Client: Which surface does this minibinder cover on its target, 30S ribosomal protein S30 from Pseudomonadota?

Target: MEVEVQARGLSAAPFLRQHARQRMKSALGRFRYSVHAVSVRLGDINGPRGGADKLCRIVVRLKNSSLVVIEELGDDIFQVIDKVADRVHQSVSRQVGRIKRNGRGGPGRPNLLDSPELLPEAV

Starting binder: MEREEFLFIFKGERFTVEAESDGDYYYFRLRNEDGSIEIYAEISSDNLEEALRTVFPIFKEVLEELLQ

Consultant: It covers an exposed sheet edge and the neighbouring helix. The binder's fourth strand pairs with the backbone of target Leu67 and Val69, among several target arginines. All structures and binding outcomes here are computed, not measured.

Client: The first round is p.Glu18Asp + p.Glu20Lys + p.Glu61Trp. What happens?

Consultant: Predicted affinity falls. Binder Glu61, on the helix, gives up salt bridges to target Arg41 and Arg57, while the two second-strand glutamates only brushed the target's tail. The bridges may matter, but the variant cannot be placed reliably.

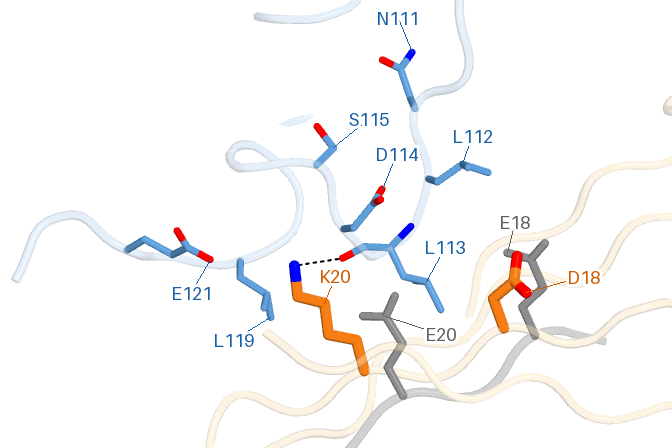
Mutations p.Glu18Asp + p.Glu20Lys near target Leu112 and Leu113, with old side chains gray, new ones orange and target residues blue. Here and below, any dashes link polar atoms that lie close in one sampled model; the discussion ignores those that don't recur across predictions.

Client: And p.Glu18Met + p.Leu66Phe?

Consultant: Predicted affinity holds level. The larger Phe66 on the binder's helix rests against target Ser65 and Leu67 without evident benefit, and Met18 finds no lasting partner.

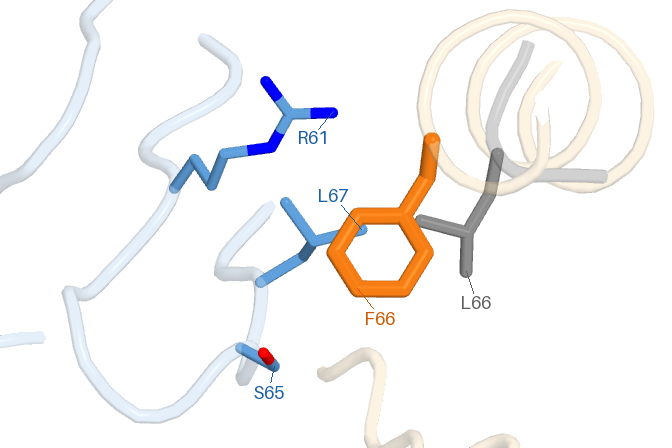
Mutation p.Leu66Phe beside target Arg61, Ser65 and Leu67.

Client: What about p.Arg29Asp, on the third strand?

Consultant: The design is about as likely to bind, by the model. Arginine lay against target Pro110; aspartate grazes target Arg98 in a shifted pose.

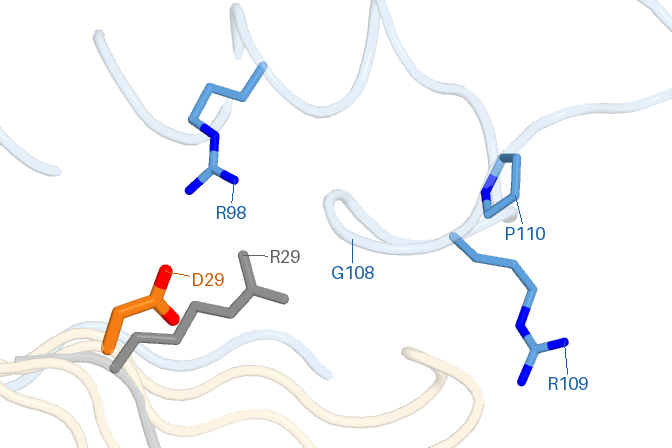
Mutation p.Arg29Asp with target Arg98 and Pro110.

Client: And nearby p.Tyr27Arg?

Consultant: Predicted affinity is essentially unchanged. A hydrogen bond to target Arg87 gives way to a positive charge near target Arg94. That looks unfavorable, but the accompanying shift may accommodate it.

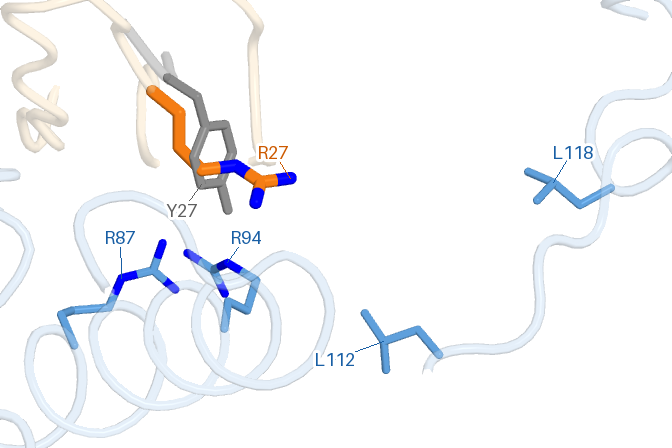
Mutation p.Tyr27Arg with target Arg87 and Arg94.

Client: What does p.Arg29Leu do?

Consultant: It leaves predicted affinity about where it was, although leucine reaches target Leu112 as well as Pro110, and binder Glu65 gains a salt bridge to target Arg61. The starting sequence remains the working design.

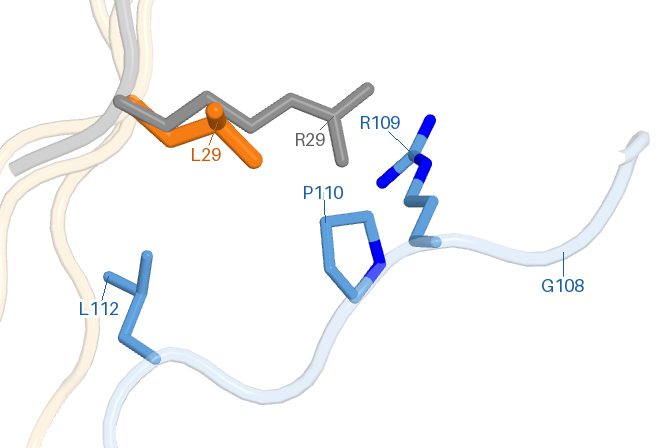
Mutation p.Arg29Leu near target Pro110 and Leu112.

Client: And p.Ile43Val, on the fourth strand?

Consultant: Predicted affinity rises sharply, and this becomes the working design. Isoleucine had no stable contact, and valine only skims target Arg87. The binder shifts, its Glu38 gaining a hydrogen bond to target Ser66 while its Tyr25, Tyr27 and Glu42 lose hydrogen bonds. The smaller side chain may let the strand settle differently, but the contacts hardly explain so large a gain.

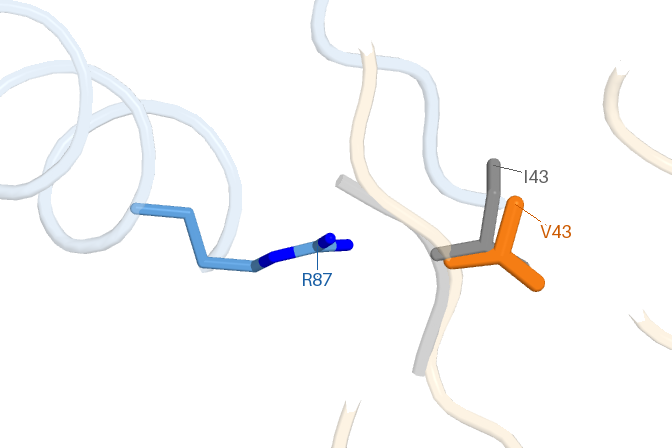
Mutation p.Ile43Val near target Arg87, with the old binder overlaid on the new pose.

Client: How does p.Glu5His + p.Ile58Asn compare with that?

Consultant: It is far less likely to bind, by the model. On the binder's helix, Ile58 lay against target Glu71; Asn58 meets target Leu67 in a different pose. Binder position 5 loses a faint touch on target Pro116. Losing a hydrophobic helix contact is a plausible cause, though not isolated.

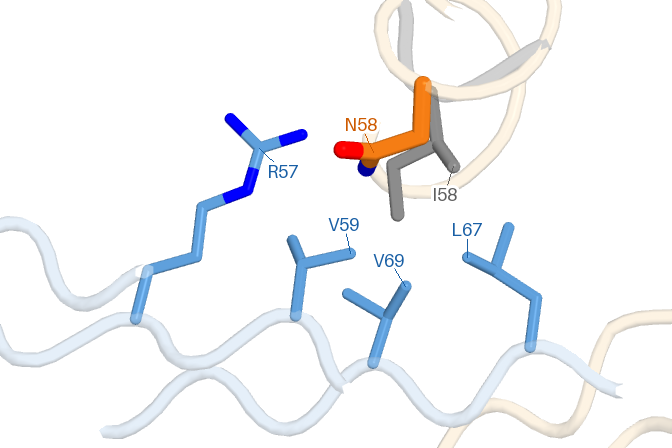
Mutation p.Ile58Asn near target Arg57, Leu67 and Val69, with the old binder overlaid on the new pose.

Client: What of p.Ile39Met + p.Ala41Pro + p.Lys60Ile?

Consultant: Predicted affinity falls steeply, and no dependable pose emerges. Binder Ile39 sat against target Leu67 and binder Ala41 grazed target Val69, while Lys60 had no regular partner. Proline may distort the pairing strand, but the mutations came together.

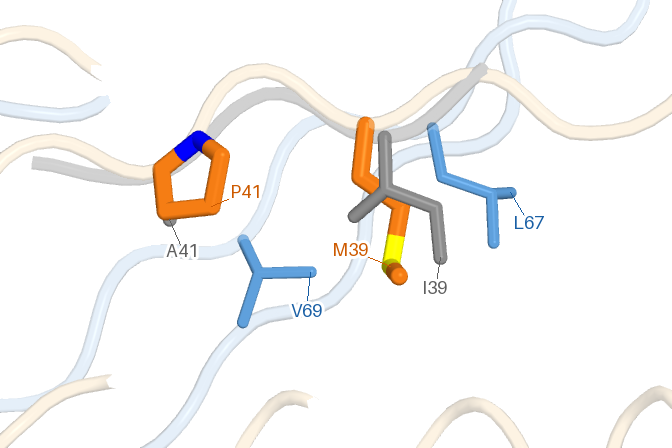
Mutations p.Ile39Met + p.Ala41Pro near target Leu67 and Val69, with the variant overlaid on the earlier pose.

Client: And p.Phe6Ile + p.Tyr40Glu + p.Glu61Trp?

Consultant: Binding becomes much less likely, by the model, with no trustworthy placement. Binder Phe6 was peripheral, but Tyr40 leaned on target Val68 and Gln95, and the binder's Glu61 salt bridges are again removed. Either loss could contribute.

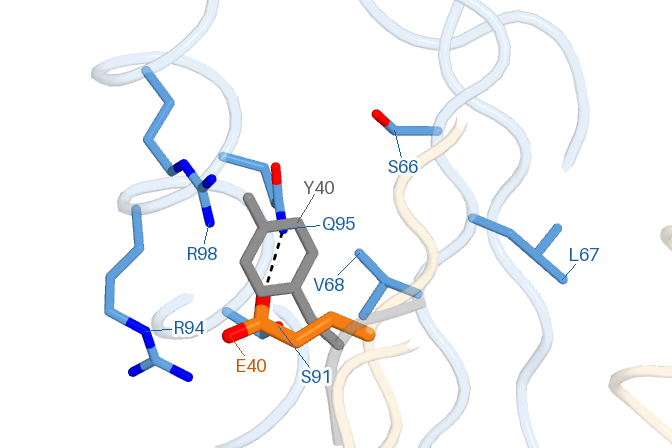
Mutation p.Tyr40Glu with target Leu67, Val68 and Gln95.

Client: What happens with p.Glu5His + p.Glu42Asn + p.Leu66Tyr?

Consultant: There is a large fall in predicted affinity. Binder Asn42 hydrogen-bonds to target Ser91 but lacks glutamate's salt bridges to target Arg87 and Arg94. The histidine meets target Leu119, and the tyrosine keeps leucine's contact with target Leu67. The missing charge at 42 is the likeliest suspect.

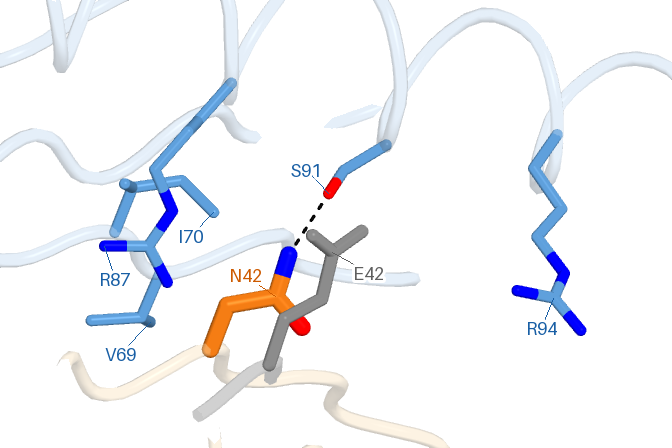
Mutation p.Glu42Asn with target Arg87, Ser91 and Arg94.

Client: How does p.Arg29Asp fare on this working design?

Consultant: Predicted affinity falls. Binder Arg29 sat near the like-charged target Arg98, so aspartate looks attractive, yet it only brushes that residue and the pose shifts. The contacts leave this unexplained.

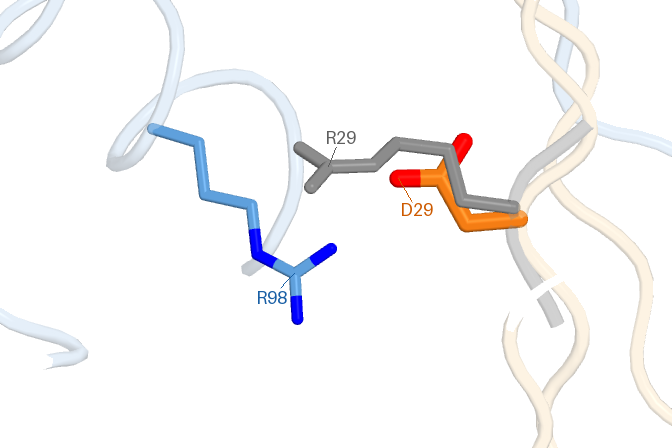
Mutation p.Arg29Asp beside target Arg98.

Client: And p.Thr54Arg + p.Val62Leu, both on the helix?

Consultant: This is more likely to bind, by the model, and both carry forward. Binder Leu62 keeps valine's contact with target Val69 and adds target Val59, plausibly filling that hydrophobic patch better. Binder Arg54 lightly reaches target Glu71, Glu72 and Leu73, where threonine had no lasting contact. As the pose shifts, binder Glu42 regains backbone pairing with target Val69. Neither mutation can take sole credit.

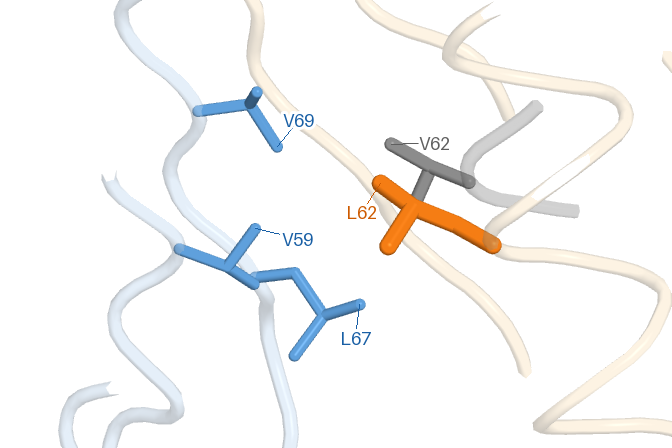
Mutation p.Val62Leu with target Val59, Leu67 and Val69.

Client: What about p.Tyr27Lys + p.Tyr40Ile + p.Glu42Asp?

Consultant: Predicted affinity rises, and all three join the working design. Binder Asp42 keeps the salt bridge to target Arg87, loses the one to Arg94, and extends backbone pairing to target Glu71. Binder Ile40 preserves tyrosine's pairing, while Lys27 trades contact with target Leu113 for a place near the like-charged target Arg94. Binder Asp22 also bridges to target Arg87. The longer pairing may explain the gain, which belongs to the combination.

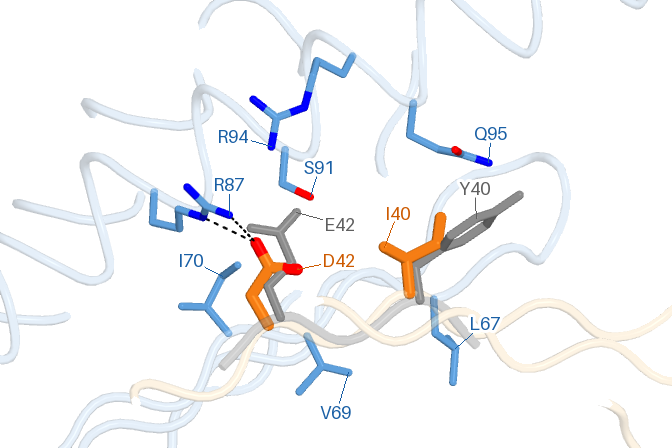
Mutations p.Tyr40Ile + p.Glu42Asp with target Val69, Arg87 and Gln95.

Client: And p.Glu5Arg + p.Phe6Tyr + p.Ser44Pro?

Consultant: That variant is less likely to bind, by the model. Binder Ser44, on the fourth strand, hydrogen-bonded to the backbone of target Glu71 and Leu73; proline merely rests against target Glu71 and Glu72. Binder positions 5 and 6 stay off the interface.

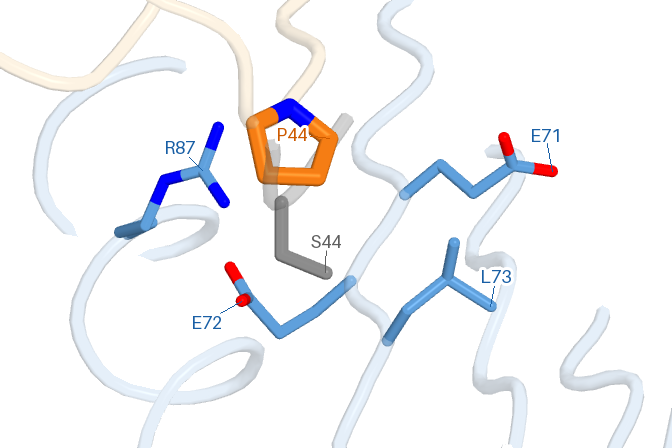
Mutation p.Ser44Pro with target Glu71, Glu72, Leu73 and Arg87.

Client: How about p.Ser44Pro + p.Pro57Ala + p.Gln68Asn?

Consultant: Predicted affinity falls heavily. Packing again replaces serine's hydrogen bonds, and binder Arg54 loses target Leu73. The other two positions engage the target neither before nor after.

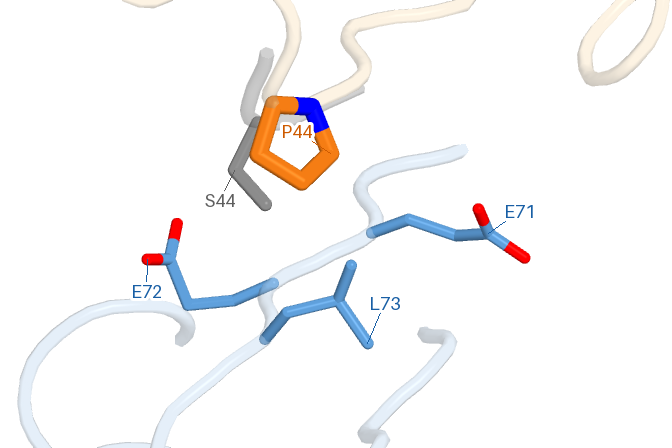
Mutation p.Ser44Pro beside target Glu71, Glu72 and Leu73.

Client: And p.Ser44Pro alone?

Consultant: By the model, it is far less likely to bind, so this mutation suffices. Proline retains only the contact with target Glu72. It has neither a backbone NH nor a hydroxyl, which probably unfastens this end of the strand pairing.

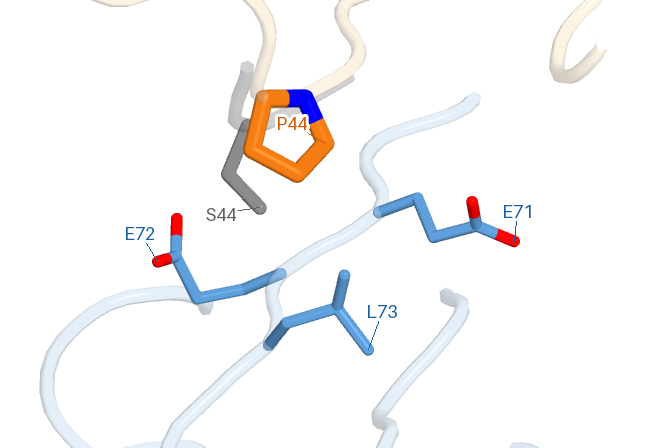
Mutation p.Ser44Pro near target Glu71, Glu72 and Leu73.

Client: What does p.Ser44Pro + p.Gln68Asn give?

Consultant: Another steep fall in predicted affinity. The same hydrogen bonds vanish, binder Ile58 leaves target Glu71, and the terminal asparagine finds no partner.

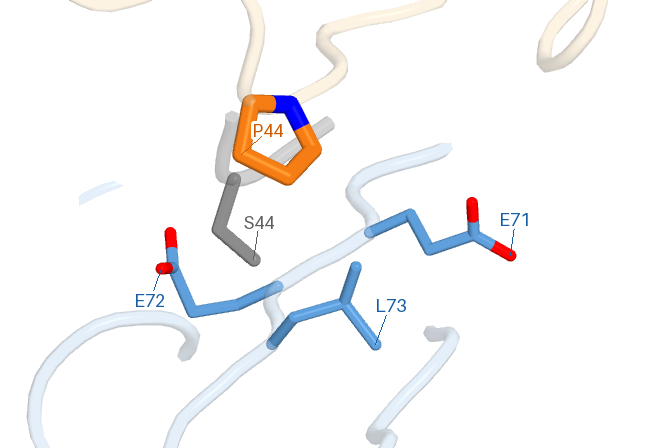
Target Glu71, Glu72 and Leu73 around mutation p.Ser44Pro.

Client: And p.Ile9Val + p.Lys60Arg?

Consultant: Predicted affinity stays about level, so neither is kept. These first-strand and helix positions hold no target contact in either form, though binder Gly35 gains a hydrogen bond to target Arg104.

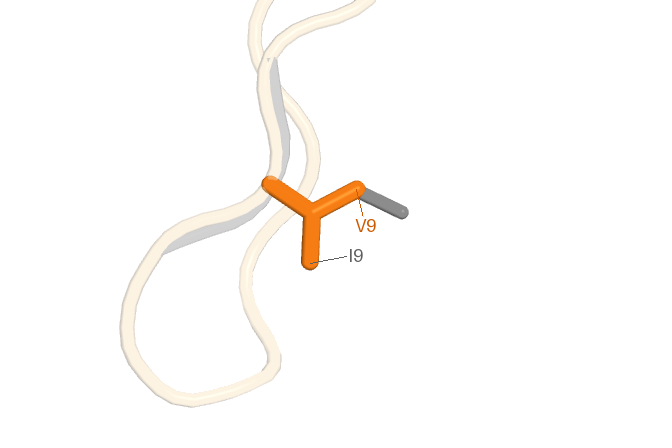
Mutation p.Ile9Val, with the old binder overlaid on the new pose and no target residue near enough to draw.

Client: What about p.Glu33Pro + p.Ser44Pro + p.Phe56Asp?

Consultant: Binding is less likely, by the model. Serine's hydrogen bonds go, as does binder Asp22's bridge to target Arg87. Binder positions 33, in a loop, and 56, on the helix, remain outside the interface. The contacts do not show why some Pro44 variants suffer less than others.

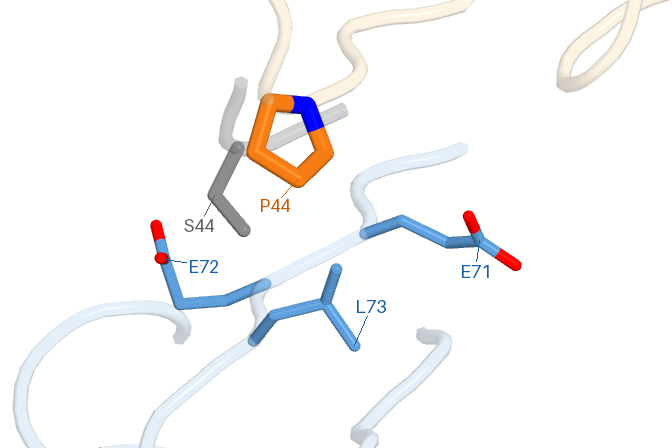
Mutation p.Ser44Pro alongside target Glu71, Glu72 and Leu73.

Client: Which design is best overall?

Consultant: The one carrying p.Tyr27Lys + p.Tyr40Ile + p.Glu42Asp + p.Ile43Val + p.Thr54Arg + p.Val62Leu. Its modelled interface is confident, and its predicted affinity is far above that of the start.

Final binder: MEREEFLFIFKGERFTVEAESDGDYYKFRLRNEDGSIEIIADVSSDNLEEALRRVFPIFKELLEELLQ

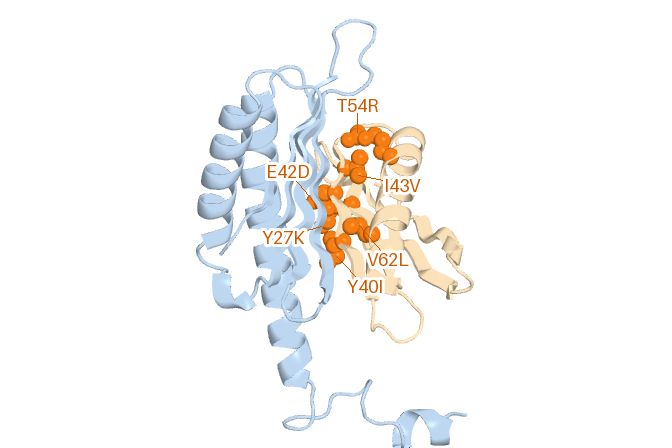
The final complex, with the target pale blue, the binder pale orange and side chains differing from the start as orange spheres.

Client: So what does this target want from a binder?

Consultant: The predictions favor a strand, binder positions 38 to 44, hydrogen-bonded along target Leu67 to Leu73. They favor serine at 44, an acidic residue at 42 facing target Arg87, and valine at 43, the only gain traced to a single mutation. Position 40 accommodates tyrosine or isoleucine.

On the binder's helix, they favor hydrophobic residues at 58 and 62 against the target's sheet, glutamate at 61 for target Arg41 and Arg57, and arginine at 54, which bridges to target Glu71 in the final model. These preferences, like those at 40 and 42, are inferred from combined mutations.

The predictions disfavor proline in the pairing strand, most clearly at 44, and more tentatively the loss of charge at 42 or 61. Extra peripheral contacts at 29 or 66 bring no predicted gain.